# Nanobody design against a phage tail assembly chaperone

The target is a phage tail assembly chaperone protein (E, or 41 or 14) from Thermoactinomycetaceae.

Target: MANKQRGYVEVTLDRRRRLKFDLNALSELEGALGKPVTQLNDSTVGMQELRAMVWAGLLHEDPGLTLRDTGEIIELERIEAITEKVTEALLAAFPQGEGKNGKGGPTGTGRKPSASPSGRSA

Starting nanobody, numbered sequentially: EVQLVESGGGLVQAGGSLRLFCAASGFTVSNNQIAWLRQAPGKRREWVALINRYNLKLYADSVKDRFTISRDNAKNTVSLQMNSLKPEDTAIYFCARRLGEDELLWGQGTQVTVSS

Folding the sequences together gives this model.
Amino acid sequence: MANKQRGYVEVTLDRRRRLKFDLNALSELEGALGKPVTQLNDSTVGMQELRAMVWAGLLHEDPGLTLRDTGEIIELERIEAITEKVTEALLAAFPQGEGKNGKGGPTGTGRKPSASPSGRSA
Amino acid sequence: EVQLVESGGGLVQAGGSLRLFCAASGFTVSNNQIAWLRQAPGKRREWVALINRYNLKLYADSVKDRFTISRDNAKNTVSLQMNSLKPEDTAIYFCARRLGEDELLWGQGTQVTVSS
Repeated sequence: MANKQRGYVEVTLDRRRRLKFDLNALSELEGALGKPVTQLNDSTVGMQELRAMVWAGLLHEDPGLTLRDTGEIIELERIEAITEKVTEALLAAFPQGEGKNGKGGPTGTGRKPSASPSGRSA
Repeated sequence: EVQLVESGGGLVQAGGSLRLFCAASGFTVSNNQIAWLRQAPGKRREWVALINRYNLKLYADSVKDRFTISRDNAKNTVSLQMNSLKPEDTAIYFCARRLGEDELLWGQGTQVTVSS
């Protein structure tokens, strides 16, 4: 299926849904967690935090969804799959510093054009 | 070929501790989410804990604060430290890695038996 919405991650809940963390979703997640989302990396989370992460990731397509509604569509036997997908979506929202920039210098030479080898070779 | 092998199970009295190990081959634990699941007699398999490639750890409520999952990248293993064990923790414990949306790779399991 052609993916027109870069930065979302598909997850199977009550149906196939799409997770995406824009700034509004991250802000809602911080509110629900009561702590900055940057503290989730390298941390221990419980079911409340997982539910909040899933919930916030769904708001872009279902803004009326509640935390309780989200808890009802998370199947306990699929927790590990859901955790992997929601974490993938969160990572996509945070630049990890491996961007291709570093090329700001206008040296006009040797500065290797970062020819990403994906897709079209022109 | 990818494989997971669990070890460290055994018989322990309630209140005791055990440490389980999951050895991976054919892939690295650092780049993958690894989960511990368990199956008690007559019950469905349930998840227990997981650690993902970003070091986020999640525990089932029934084991939260008693179990600790960790990863040793040098040995390519994941471990589960189980403290304050209860008879309800009696089960075969499996480690698992997701291969696809609905597909898990399991190990053979290791038996944990917690006696009164």

All structures and outcomes here are computed predictions, not measurements of binding.

## The CDR loops and the target's Glu80 and Thr87

The first variant combines S30G, N31K, N52D and E103D. Of the original residues, only Asn52 has a steady contact, a hydrogen bond to target Thr87. The variant underperforms the starting template in silico. Asp52 keeps the bond, but binder Gln33 loses contact with target Glu84, and binder Arg44 loses its salt bridge to Glu77. An added carboxylate may suit this acidic surface poorly, though no substitution is isolated.

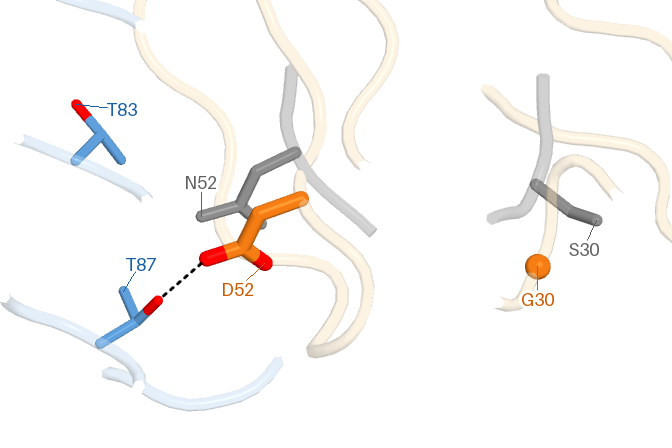
N52D and S30G with target Thr83 and Thr87, showing old side chains in gray, new ones in orange and target residues in blue. In every panel, a dashed line is a polar contact in that particular model; a bond that most other predictions lack is treated as absent in the text.

Next come Q33G, A35P, Y54T and L104K. Gln33 bonds to the target's Glu80 backbone and touches Glu84, Ala35 and Leu104 graze Glu80, and Tyr54 covers Thr87 and Leu91 while pairing backbones with Asp42. Predicted affinity falls. Pro35 reaches Glu80, but Gly33 hardly does, Thr54 retains only Thr87, and binder Arg98 loses its salt bridge to Glu80. The smaller side chains probably leave the target's helix underfilled.

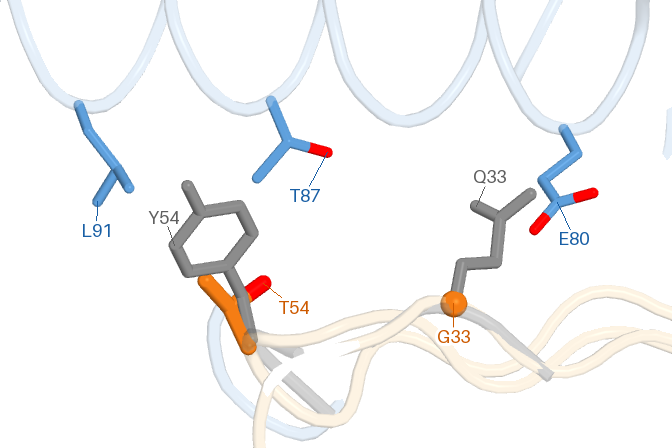
Y54T and Q33G with target Glu80, Thr87 and Leu91, the old binder overlaid on the new pose.

R98K and L104I alter CDR3, where Arg98 pairs with target Glu80 and touches Ala81, and Leu104 lies at the edge of Glu80. The result is a poorer predicted binder. The pose shifts, Lys98 only brushes Glu80, and Ile104 has no steady partner. Keeping the positive charge is apparently not enough.

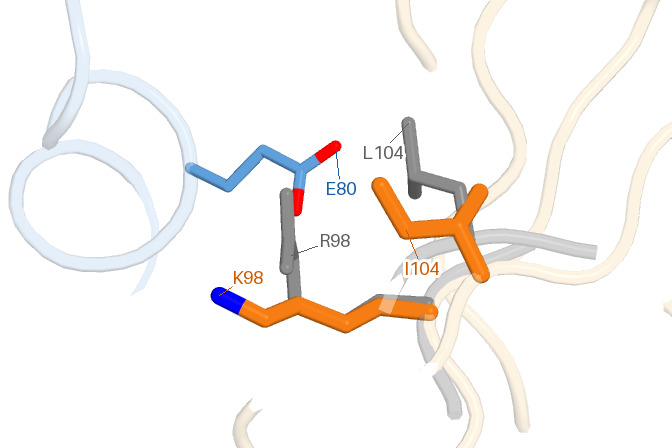
R98K and L104I with target Glu80, the old binder overlaid on the new pose.

A35K, Y54F, K57P and L58Y are tested together. Ala35 and Tyr54 sit as described, Lys57 pairs backbones with target Ser43 and Val45, and Leu58 rests against target Val45, Gly46 and Leu50. The set is computed to be strongly unfavorable, and no reliable pose emerges. Proline lacks the amide hydrogen used in backbone pairing, making K57P a plausible but unproven cause.

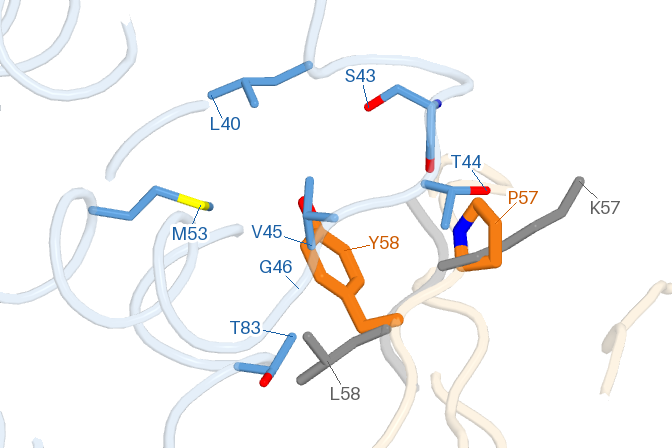
L58Y and K57P, laid onto the template's pose, with target Leu40, Ser43 to Gly46, Met53 and Thr83.

R98Y and L104H replace the arginine paired with target Glu80 and the leucine beside it. This variant outperforms the template in silico and takes its place. Tyr98 lies across Glu80, Ala81 and Glu84, His104 hydrogen-bonds to Glu80, and binder Arg53 gains a salt bridge to Glu84. Broad ring contact plus a polar bond seems to outweigh the salt bridges lost from binder positions 98 and 44.

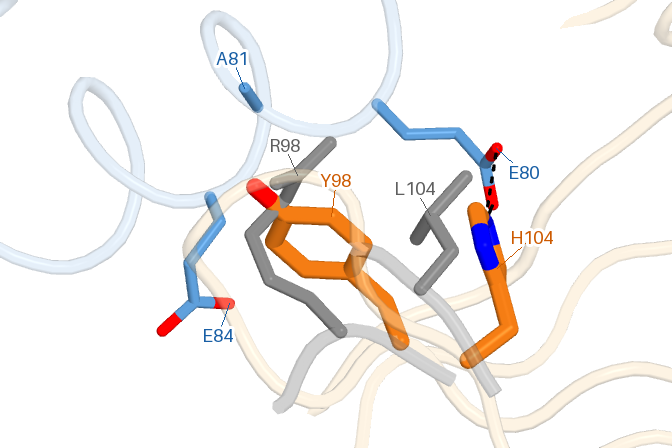
R98Y and L104H with target Glu80, Ala81 and Glu84.

## CDR2 along the target's Asn41 to Gly46 stretch

L58K and Y59L change a leucine that touches target Val45, Gly46 and Met47 and a tyrosine that touches Thr44. Predicted affinity falls sharply, and the complex cannot be modelled with confidence. A charge on this largely nonpolar patch is a likely liability, although Y59L may contribute.

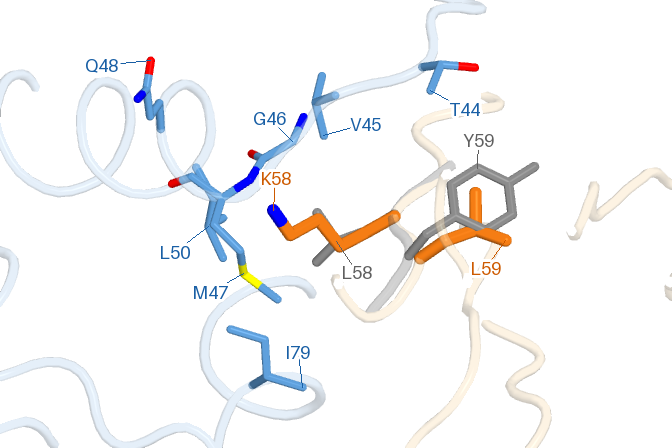
L58K and Y59L, laid onto the template's pose, with target Thr44 to Gln48, Leu50 and Ile79.

In R53G with N55F, the original arginine contacts target Glu84 and Thr87, and the asparagine touches Asp42. The pair underperforms badly in silico. In a shifted pose, Phe55 reaches target Leu40, Asn41, Thr87 and Leu90, but Gly53 touches nothing steadily and binder Tyr54 leaves Leu40 and Asn41. The new nonpolar contact apparently cannot offset the lost salt bridge and the rearrangement.

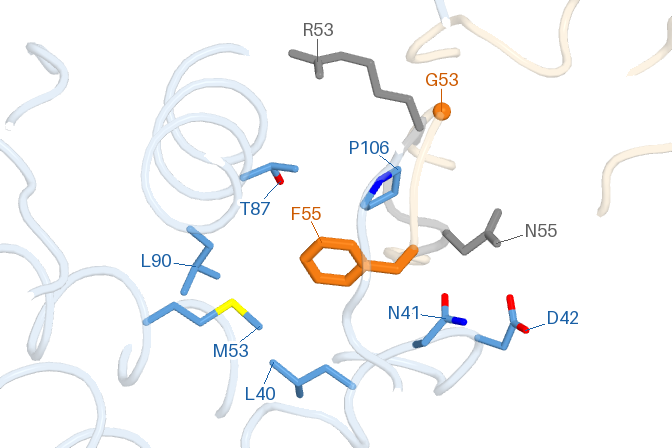
N55F and R53G with target Leu40, Asn41, Asp42, Met53, Thr87 and Leu90.

N55L and Y98N replace the asparagine beside target Asp42 and the ring over Glu80, Ala81 and Glu84. This is a much poorer predicted binder. Leu55 still meets Asp42, and Asn98 bonds to Glu84 and the Glu80 backbone, but binder Arg53 loses its salt bridge. Hydrogen bonds may be a weak replacement for the ring's coverage.

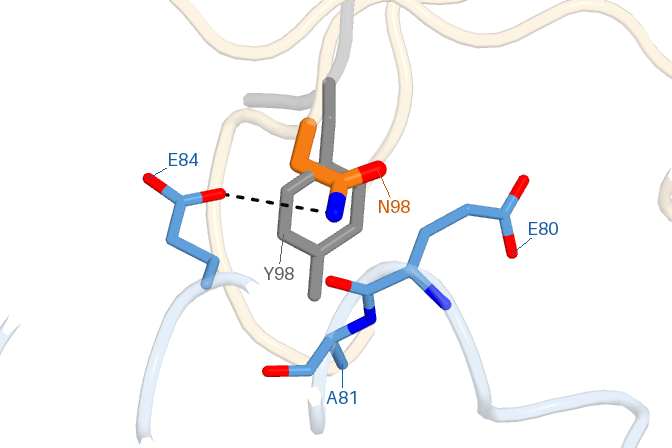
Y98N with target Glu80, Ala81 and Glu84.

Another variant carries K57S and D102Y. Lys57 pairs backbones with target Ser43 and Val45, while Asp102 has no steady contact. The change is computed to be unfavorable. Ser57 only skims those partners and Tyr102 grazes target Arg78, which binder Glu101 now pairs with. The loosened backbone pairing is the likelier cost.

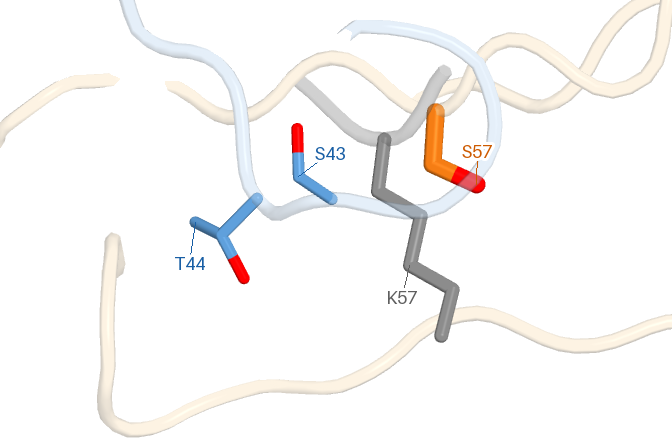
K57S with target Ser43 and Thr44.

S30Q, Q33I, L56F and Y59A arrive together. Ser30 makes no steady contact, Gln33 bonds to the backbone of target Glu80 and Glu84, Leu56 touches Val45, and Tyr59 touches Thr44. Predicted affinity rises, and the variant becomes the template. The pose shifts, with Phe56 spanning target Val45, Met53, Thr83 and Thr87. Ile33 lies against Glu80 and Glu84, Ala59 pairs backbones with Val45, and Gln30 stays free. Fuller nonpolar packing probably helps, but the credit is shared.

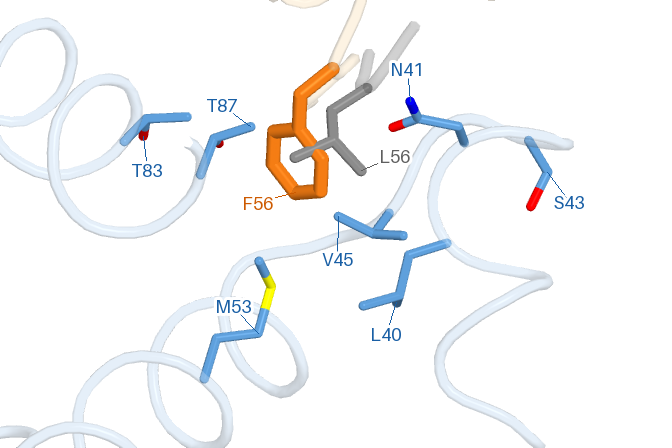
L56F with target Leu40, Asn41, Ser43, Val45, Met53, Thr83 and Thr87.

## The target's helix from Ile79 to Leu91 and the neighboring nonpolar patch

Y54N and Y98G remove the rings at positions that cover target Glu84, Thr87, Glu88 and Leu91, and Glu80 and Ala81, respectively. The variant underperforms in silico. Asn54 keeps only Thr87, Gly98 scarcely reaches Glu80, and binder Leu50 leaves target Ile79. Reduced coverage of the helix is the probable reason.

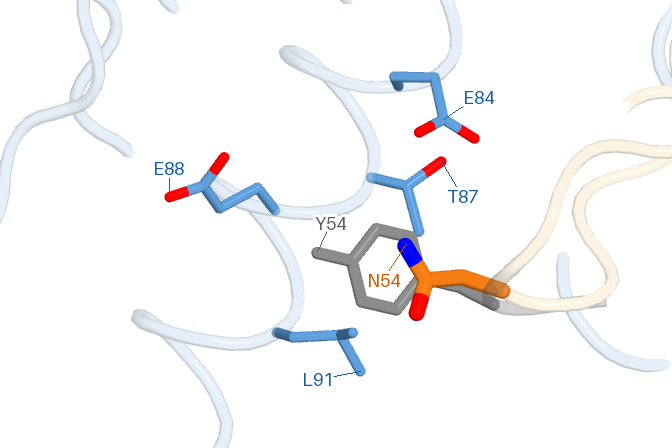
Y54N with target Glu84, Thr87, Glu88 and Leu91.

L50N, Y54L, F56L and Y98F follow. Binder Leu50 sits against target Ile79, Glu80 and Thr83, Tyr54 and Tyr98 cover the helix, and Phe56 links it to Val45 and Met53. Predicted affinity drops steeply. Phe98 preserves the ring contacts, but Asn50 has little contact left, Leu54 and Leu56 turn toward target Asn41, and binder Arg53 loses Glu84. CDR2 appears to give up much of its hold on the helix.

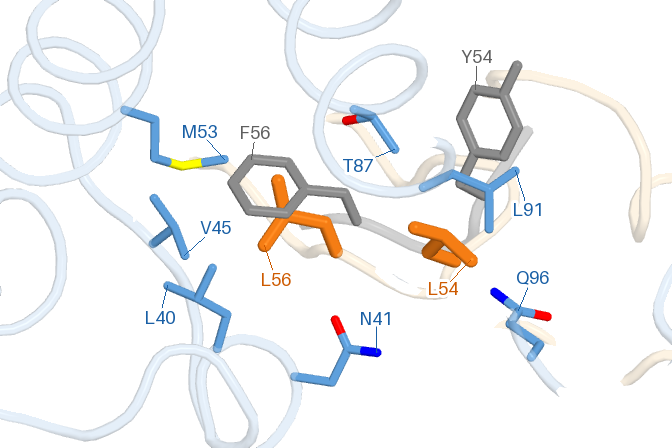
Y54L and F56L with target Leu40, Asn41, Val45, Met53, Thr87 and Leu91.

The next set is Y54A, L58S, Y98D and D102E. The tyrosines lie on the helix, Leu58 contacts target Val45 to Met47, Leu50 and Ile79, and Asp102 brushes Glu77 and Arg78. It is computed to be highly unfavorable. Ala54 keeps only faint contact, and Ser58 just a bond to the Val45 backbone. Glu102 pairs with target Arg78 but approaches Glu75, while Asp98 sits against Glu80. Lost packing and charge repulsion probably add up.

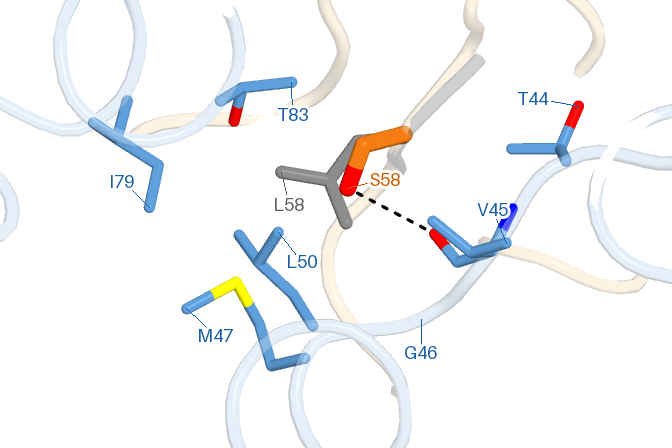
L58S with target Thr44 to Met47, Leu50, Ile79 and Thr83.

I33K and N52H affect an isoleucine resting on target Glu80 and Glu84 and an asparagine bonded to Glu84 and Thr87. The outcome is a far poorer predicted binder, with no dependable pose. Lysine might seem suited to the glutamates, so crowding is a possibility, but there are no contacts to confirm it.

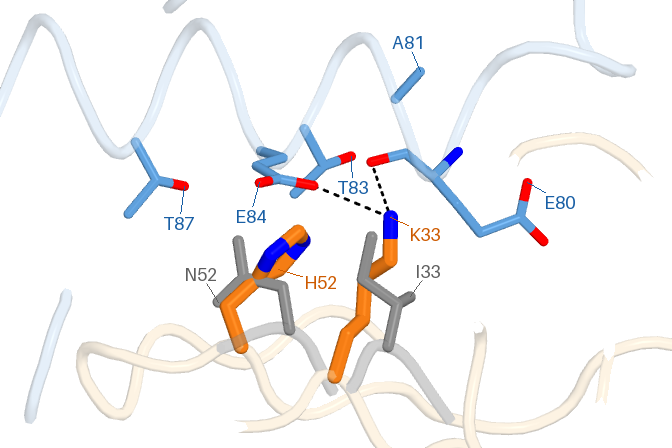
I33K and N52H with target Glu80, Ala81, Thr83, Glu84 and Thr87.

R53N, Y54S, F56L and L58E replace the arginine paired with target Glu84, the rings flanking Thr87, and the leucine on the nonpolar patch. The variant underperforms severely in silico and has no trustworthy placement. Losing several anchors while bringing a charge to that patch could explain this.

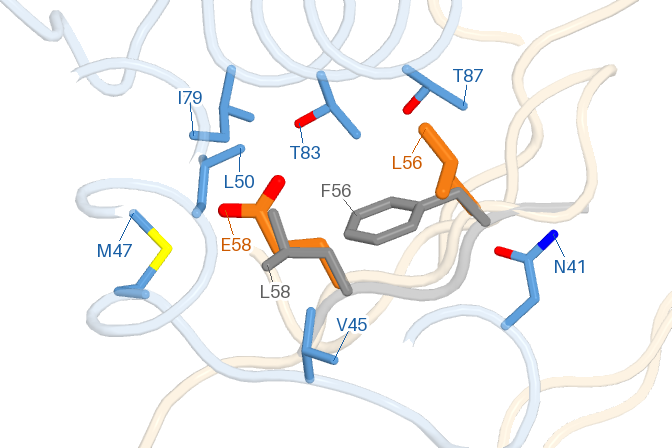
L58E and F56L, laid onto the template's pose, with target Asn41, Val45, Met47, Leu50, Ile79, Thr83 and Thr87.

Q30T, N31Q, Y54H and L58Y change the free residues Gln30 and Asn31, the tyrosine spanning target Glu84 to Leu91, and the leucine beside Val45. This better predicted binder becomes the template. Positions 30 and 31 remain free, and His54 bonds to Glu84 while still covering Thr87 and Leu91. In a shifted pose, Tyr58 contacts target Val45, Leu50, Met53 and Thr83 and bonds to Thr87, as binder Phe56 moves to Asn41 and Leu91. Both new rings combine packing with a hydrogen bond, which plausibly explains the gain. The earlier loss with L58Y may therefore reflect its companions or a different template.

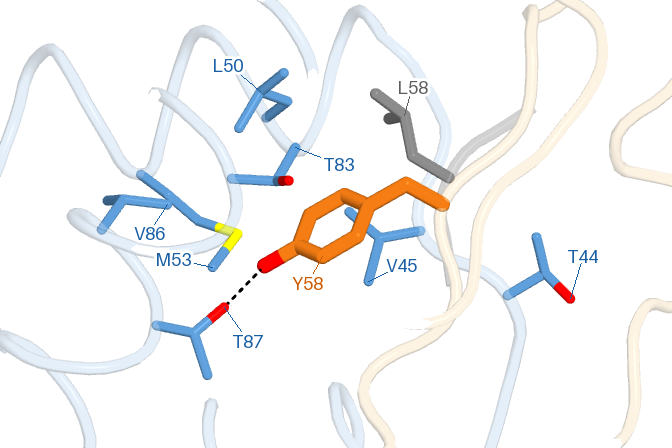
L58Y with target Thr44, Val45, Leu50, Met53, Thr83, Val86 and Thr87.

## What the target favors

That last variant is the best overall, a far better predicted binder than the start, with a confidently modelled interface. It carries S30T, N31Q, Q33I, Y54H, L56F, L58Y, Y59A, R98Y and L104H.

Final sequence: EVQLVESGGGLVQAGGSLRLFCAASGFTVTQNIIAWLRQAPGKRREWVALINRHNFKYAADSVKDRFTISRDNAKNTVSLQMNSLKPEDTAIYFCARYLGEDEHLWGQGTQVTVSS

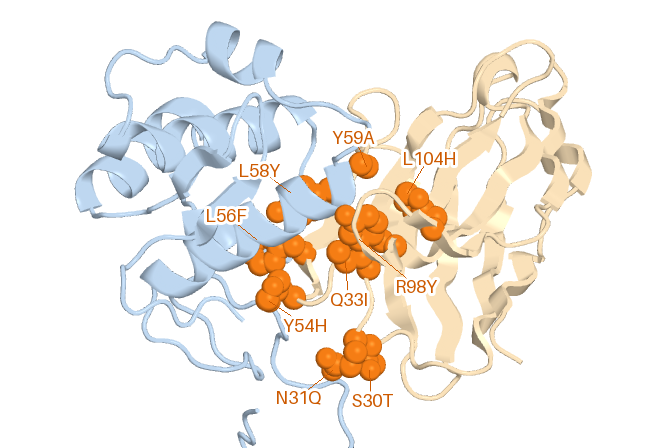
The final complex, with the target in pale blue, the binder in pale orange and side chains that differ from the start as orange spheres.

The predictions favor covering the target's acidic helix with rings and nonpolar side chains, supported by polar bonds. On the binder, Ile33, Tyr98 and His104 surround target Glu80, Arg53 and His54 engage Glu84, and Asn52 bonds to Thr87. Binder Trp47, Leu50, Phe56 and Tyr58 supply bulk against the surface formed by target Val45, Met47, Leu50, Met53, Ile79, Thr83 and Leu91. Binder Lys57 and Ala59 pair backbones with Val45, while framework Asp61 bonds to the backbone of target Met47 and Gln48, and Lys64 pairs with Glu49.

The predictions disfavor variants with small side chains at binder positions 54 and 98, charge at 58, acids near target Glu80, disrupted backbone pairing at 57, or replacements for Asn52 and Arg53. Every variant combines substitutions, so these single-position preferences remain inferences.